Nanobody replacements against a RelE/ParE family toxin

The target is a type II toxin-antitoxin system RelE/ParE family toxin from the Chryseobacterium group, possibly a single domain of it. Its site is a largely helical surface where glutamates surround a hydrophobic patch.

Target sequence: MFKIRWMPEAEQEYYSTLEYWIEHNKSTEYSLKIMQEVERFEEILISNPHLGKTTNTELSVLKITMLNQFYIYYKVTQRTINIIAFKSTHEDHHKHGLGI

Starting nanobody: DVQLVESGGGLVQAGGSLRLSCAASGFIPNVPGSYWGRQAPGKGREWVSGIFERFGYAAYASSVKGRFTISRDNAKNTLYLQMNNLKPEDTALYYCARSKKYTLRPEYFGYWGQGTQVTVSS

This is the structural model for those sequences.
Amino acid sequence: MFKIRWMPEAEQEYYSTLEYWIEHNKSTEYSLKIMQEVERFEEILISNPHLGKTTNTELSVLKITMLNQFYIYYKVTQRTINIIAFKSTHEDHHKHGLGI
Amino acid sequence: DVQLVESGGGLVQAGGSLRLSCAASGFIPNVPGSYWGRQAPGKGREWVSGIFERFGYAAYASSVKGRFTISRDNAKNTLYLQMNNLKPEDTALYYCARSKKYTLRPEYFGYWGQGTQVTVSS
């Protein structure tokens, strides 16, 4: 059975996103929705690890789009799904040449 | 030693109210989540409500939103859950928790109490 592992950098990006929306909206509702959807996708990935779209064949990086606003980037090793990044679709990650 | 002790449960008629308390003793680490969870008979544990401690904002599961209110008394290191308009489906063992994770999954809570029983009769 597959396990989910969040890399420290990805977990920090995810938590910072939750905190940003709580402060921006003065409300927990959207961040709660983000948490619900992340945890739903974790369950889906455990049963279907290669669901995501390949975004870097050389590094075997897969991507899932969530809520039309976020990307979850991950790699599959043995029995582990490694979450390596959590990004907004509006971030400038394309400008930094991260190879994702 | 860290201890979380819940109180305030009991038997109440549908439509009634109860106020649960969670007193903390010992050193409680500064963690991002203060939560209430519950476990109904024959069901898994579920997240009910929480405070995002960095901001002090409350969050609620959809099944209790508008009926339950989480609050905190920092001077007493006590977390509260005011439960109004109680329904038979609210019958459960209620427990409080402190969590290092932003999560709705009770298996990832770090510290939790033994719980207090709430029984709602029709």

All structures and binding effects here are computed, not measured. Numbering is sequential along each chain and follows no antibody scheme. Each candidate is built on and compared with the template, the best design so far.

The first candidate combines Y57G and Y102F. Binder Tyr57, in CDR2, rests on target Ile22 and Lys26. Tyr102, in CDR3, lies against target Tyr15, Leu18 and Glu19 and hydrogen-bonds to Glu19. The variant's predicted affinity sinks far below the template's. No reliable pose emerges, so the loss of a ring at one position cannot be separated from the loss of a hydroxyl at the other.

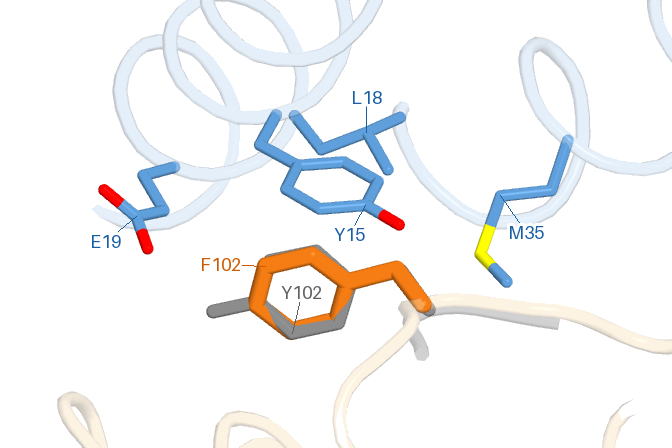
Y102F, with the old side chain in gray, the new in orange, and target Tyr15, Leu18, Glu19 and Met35 in blue. The close-ups each come from a single predicted structure, whose polar contacts are dashed; only those that persist from model to model count as bonds in the text.

L104T replaces a CDR3 leucine that nestles among target Leu32, Met35, Gln36 and Glu39, its backbone hydrogen-bonded to Glu39. Carrying L104T, the binder forms a weaker modelled interaction than the template. Threonine keeps the backbone bond and adds another to Glu39, which apparently cannot repay the lost hydrophobic packing.

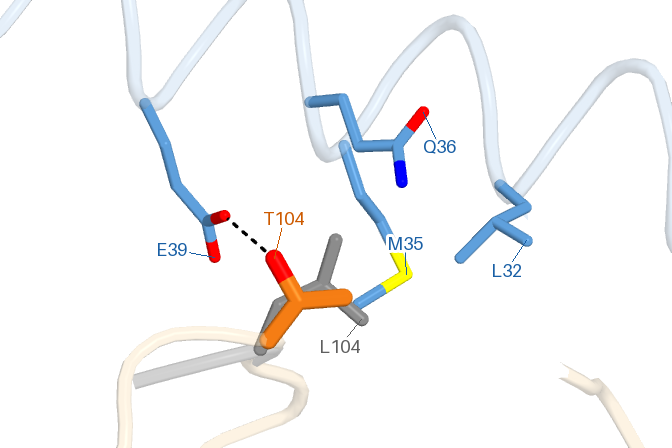
L104T beside target Leu32, Met35, Gln36 and Glu39.

A58S comes with Y102E. Binder Ala58, in CDR2, bonds through its backbone to target Thr28, while Tyr102 covers target Tyr15, Leu18 and Glu19. Once both are introduced, the nanobody is predicted to become a far weaker binder. It cannot be placed with confidence. A carboxylate near target Glu19 may be repelled, though neither replacement is isolated.

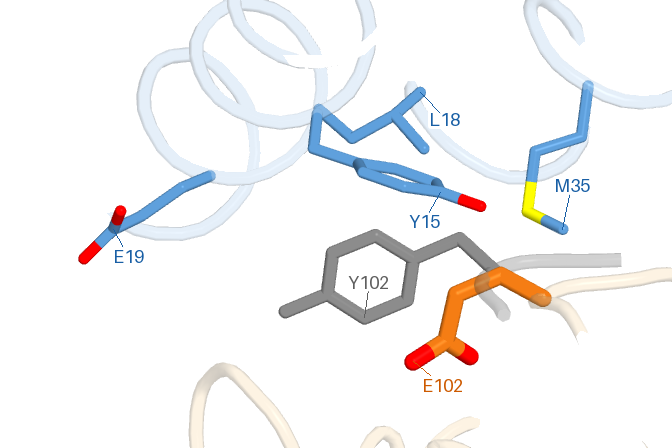
Y102E beside target Tyr15, Leu18, Glu19 and Met35.

F52L is paired with K101W. Binder Phe52, in CDR2, sits on target Ile22, Thr28 and Met35, and Lys101, in CDR3, forms a salt bridge with target Glu11. Once these replacements are made, the computed interaction is severely undermined. The pose is uncertain, and losing the ring, the charge or both could be responsible.

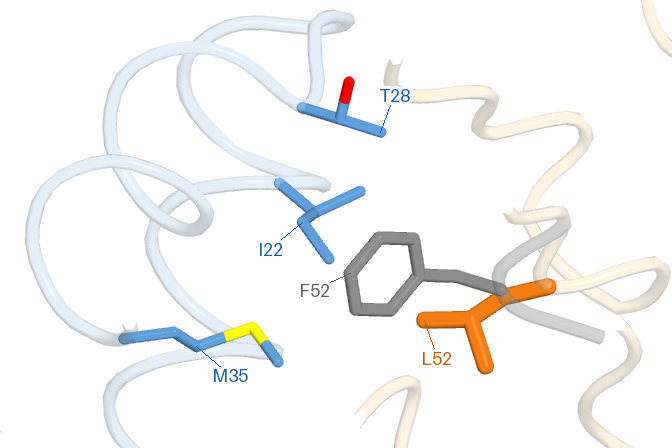
F52L overlaid on the template's pose, with target Ile22, Thr28 and Met35.

Y57F removes the hydroxyl from the binder ring that touches target Ile22 and Lys26. The predicted effect is unfavorable for binding. Phenylalanine keeps both contacts and reaches target Thr28, while binder Ala59 gains target Leu32. These added contacts do not explain the decline.

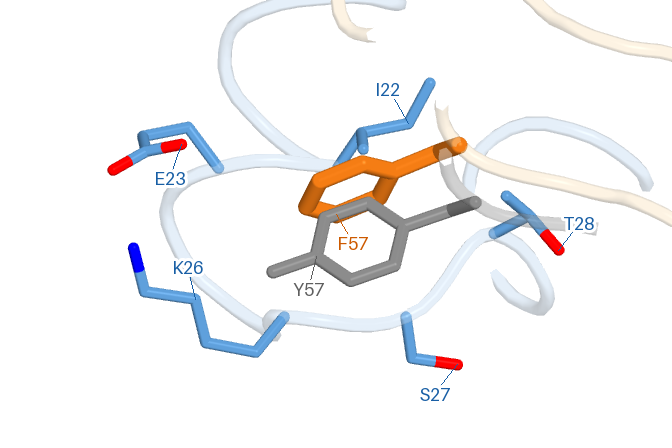
Y57F among target Ile22, Glu23, Lys26, Ser27 and Thr28.

Y57K swaps the same ring, against target Ile22 and Lys26, for a flexible, positive chain. With Y57K, the modelled complex seems more tightly bound, and this candidate becomes the template. Lys57 retains only the Lys26 contact, and binder Ala59 leaves target Thr28. Packing offers no explanation, but the charge may suit the broadly acidic site.

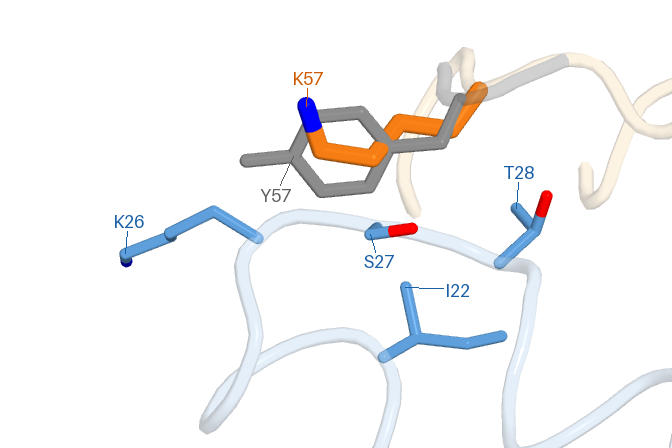
Y57K among target Ile22, Lys26, Ser27 and Thr28.

K100E and Y108K both alter CDR3. Lys100 only grazes target Tyr15, and Tyr108 has no lasting contact. The variant's expected affinity rises above the template's, and both replacements are kept. Glu100 still grazes Tyr15, while Lys108 just reaches target Glu42. Moving positive charge toward that glutamate may help, but the contacts are faint and neither replacement can be credited alone.

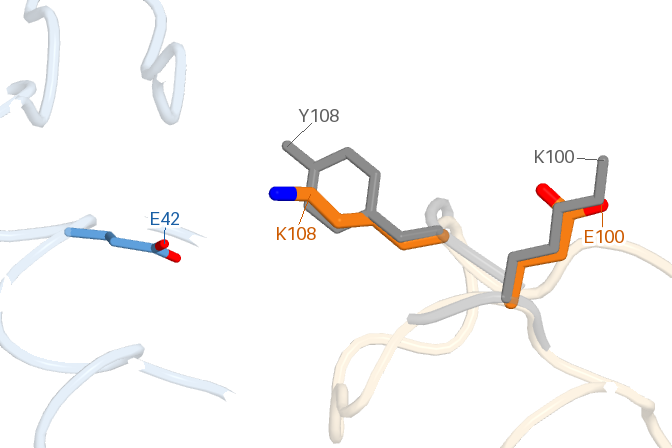
K100E and Y108K, with target Glu42.

L104T is now made on this template, where the leucine still meets target Leu32, Met35, Gln36 and Glu39. Carrying it, the binder is predicted to interact more weakly. Threonine again trades packing for a hydrogen bond to Glu39, and binder Arg105 loses its salt bridge to target Glu42. The patch seems to need nonpolar bulk.

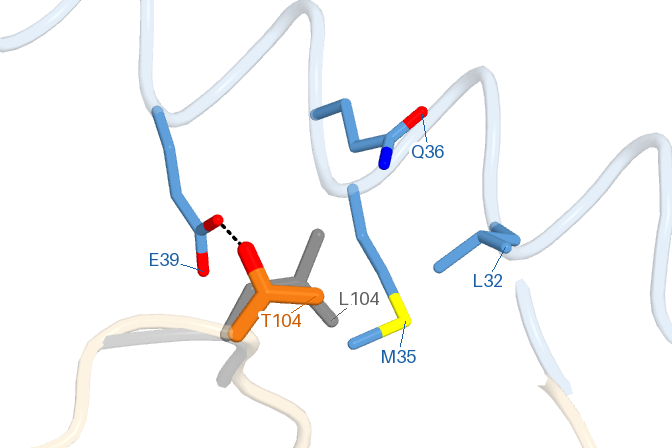
L104T with target Leu32, Met35, Gln36 and Glu39.

P32L replaces a CDR1 proline that makes no consistent contact with the target. Once it is introduced, the nanobody becomes a tighter binder in the prediction, and the template takes it on. The new leucine leans on target Tyr15, plausibly extending the buried surface. Removing proline may also let the loop adjust.

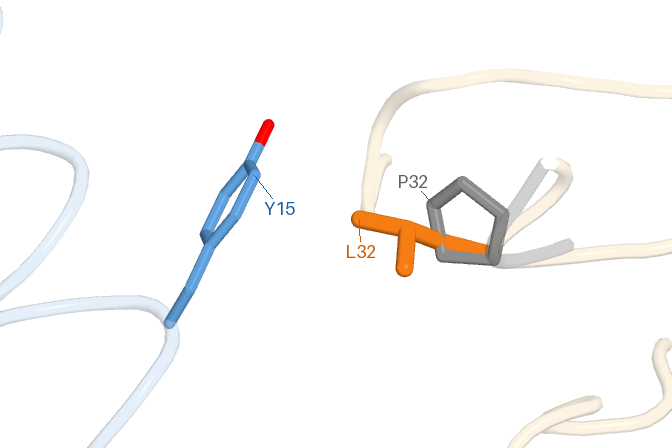
P32L beside target Tyr15.

T103N changes a CDR3 threonine that hydrogen-bonds to target Glu39. Once it is made, the modelled interaction is undermined. Asparagine merely brushes target Met35 and Glu39. The lost hydrogen bond is the likely cost, even though binder Arg105 gains a backbone bond to Glu39.

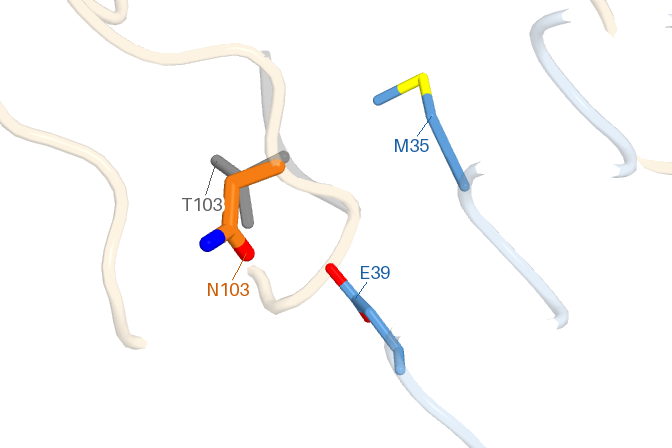
T103N beside target Met35 and Glu39.

T103Y comes with R105N. Binder Thr103 bonds to target Glu39, while Arg105 lies along Glu39 and Glu43, bonds to the Glu39 backbone, and forms salt bridges with Glu42 and Glu43. The computed effect is strongly unfavorable. Tyr103 bonds to target Glu11 instead, and Asn105 hardly reaches Glu39. Binder Lys108 picks up a bridge to Glu42, probably too little to replace the network that the pair dismantles.

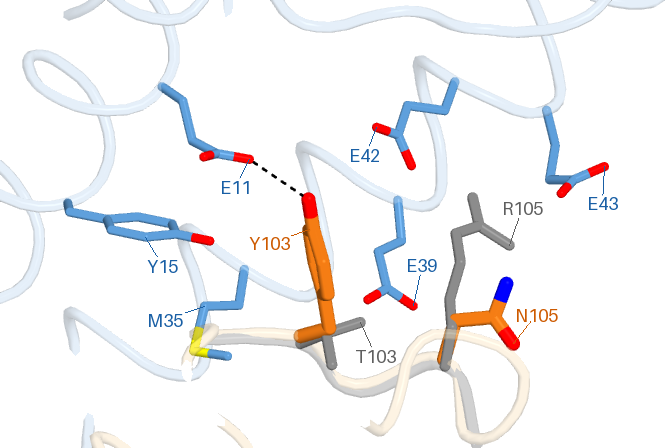
R105N and T103Y, with target Glu11, Tyr15, Met35, Glu39, Glu42 and Glu43.

F55Y is paired with E100F. Binder Phe55, in CDR2, covers target Glu19, Ile22 and Glu23, and Glu100 skims target Tyr15. With both, the predicted complex seems more loosely bound. Tyr55 keeps the same neighbors and Phe100 finds no steady partner, while binder Lys57 and Ala59 gain target Ile22 and Thr28, respectively. The contacts leave the cause unclear.

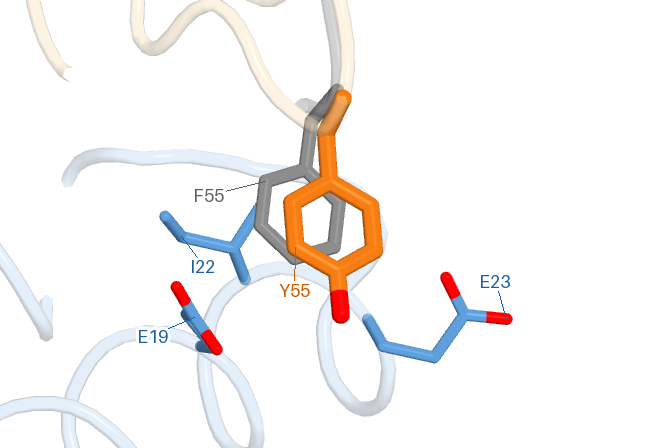
F55Y beside target Glu19, Ile22 and Glu23.

F52W and K101Y replace the ring on target Ile22, Thr28 and Met35 and the lysine bridging to target Glu11. The variant's computed affinity sinks below the template's. Trp52 adds target Leu18 and Ser31 to the old contacts, but Tyr101 only brushes target Glu11 and Tyr15. Crowding by tryptophan or a poor fit for tyrosine may contribute.

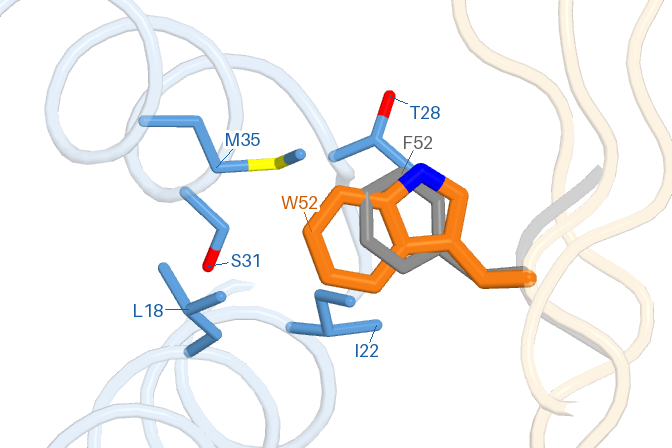
F52W among target Leu18, Ile22, Thr28, Ser31 and Met35.

Y102F is made alone. The binder's tyrosine lies against target Tyr15, Leu18 and Glu19, bonding to Tyr15 through its backbone and to Glu19 through its hydroxyl. Carrying Y102F, the binder forms a weaker predicted interaction. Only the hydrogen bond to Glu19 disappears, which suggests that the hydroxyl matters in its own right.

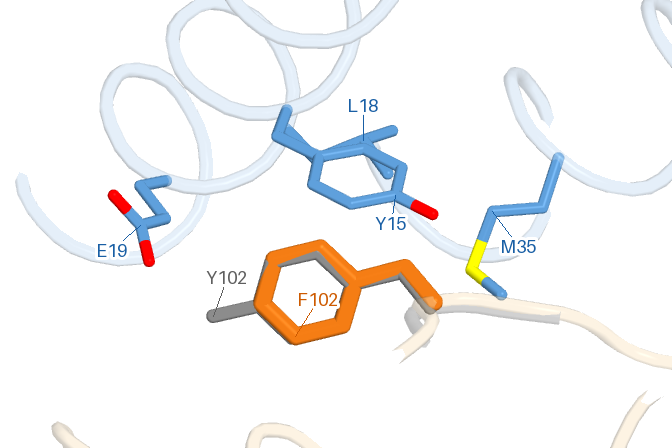
Y102F with target Tyr15, Leu18, Glu19 and Met35.

L104H puts a polar ring where the binder's leucine meets target Leu32, Met35, Gln36 and Glu39. Once it is introduced, the nanobody is expected to become a weaker binder. Histidine touches and bonds to Gln36 and keeps the backbone bond to Glu39, but leaves Leu32 and Met35. The bridge to target Glu42 passes from binder Arg105 to Lys108. As with threonine, a polar bond seems a poor exchange for hydrophobic contact.

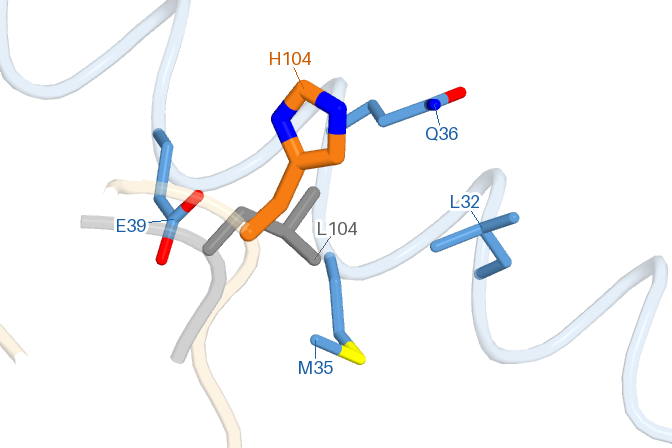
L104H beside target Leu32, Met35, Gln36 and Glu39.

F52H alters the binder ring seated on target Ile22, Thr28 and Met35. Once it is made, the predicted interaction is badly undermined. There is no dependable pose to inspect, but a smaller, more polar ring probably suits this hydrophobic patch poorly.

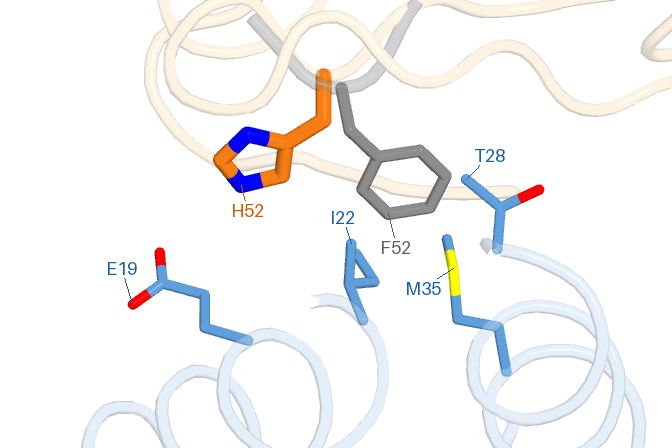
F52H overlaid on the template's pose, with target Glu19, Ile22, Thr28 and Met35.

K101H replaces the binder lysine paired with target Glu11. The computed effect is about neutral, and the template stays as it is. Histidine gives up the salt bridge and hydrogen-bonds to target Tyr15. Either the new bond compensates or the bridge contributes little.

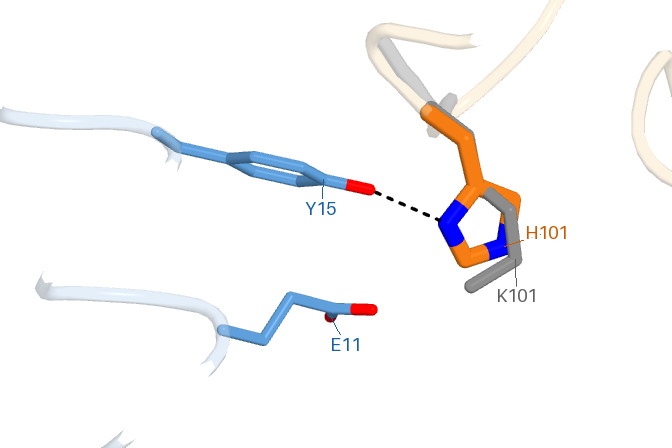
K101H beside target Glu11 and Tyr15.

The best design carries P32L, Y57K, K100E and Y108K. It has a confidently modelled interface and is predicted to bind far better than the starting nanobody.

Final sequence: DVQLVESGGGLVQAGGSLRLSCAASGFIPNVLGSYWGRQAPGKGREWVSGIFERFGKAAYASSVKGRFTISRDNAKNTLYLQMNNLKPEDTALYYCARSEKYTLRPEKFGYWGQGTQVTVSS

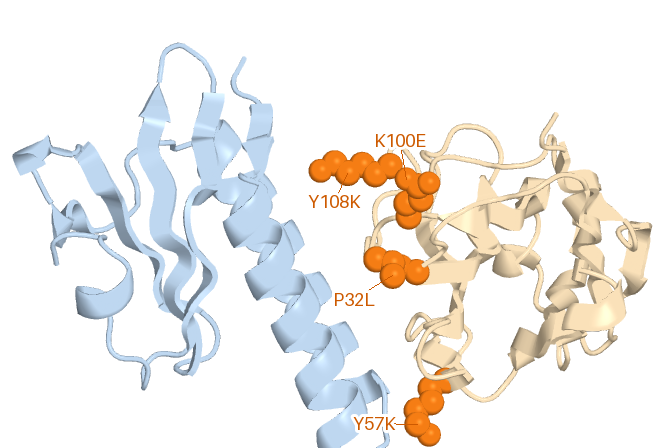
The final complex, with the target in pale blue, the binder in pale orange, and side chains that differ from the start as orange spheres.

Against this target, the predictions favor a hydrophobic center with polar partners for the surrounding glutamates. The center calls for binder Phe52 on target Ile22 and Met35, and binder Leu104 on target Leu32 and Met35. Binder Tyr102 supplies both a ring for packing and a hydroxyl for target Glu19, and Thr103 bonds to target Glu39. Binder Arg105 bridges to target Glu42 and Glu43, though it is never replaced alone. Binder Trp47, Arg54 and Lys65 meet target Leu32, Glu19 and Glu29, respectively, and remain untested.

The predicted gains lie around the edge: leucine at binder position 32 against target Tyr15, lysine at 57, and Glu100 together with Lys108. Position 101 accepts lysine or histidine. The predictions disfavor histidine at 52, phenylalanine at 57, removing the hydroxyl at 102 or 103, and polar side chains at 104, even those that add a hydrogen bond.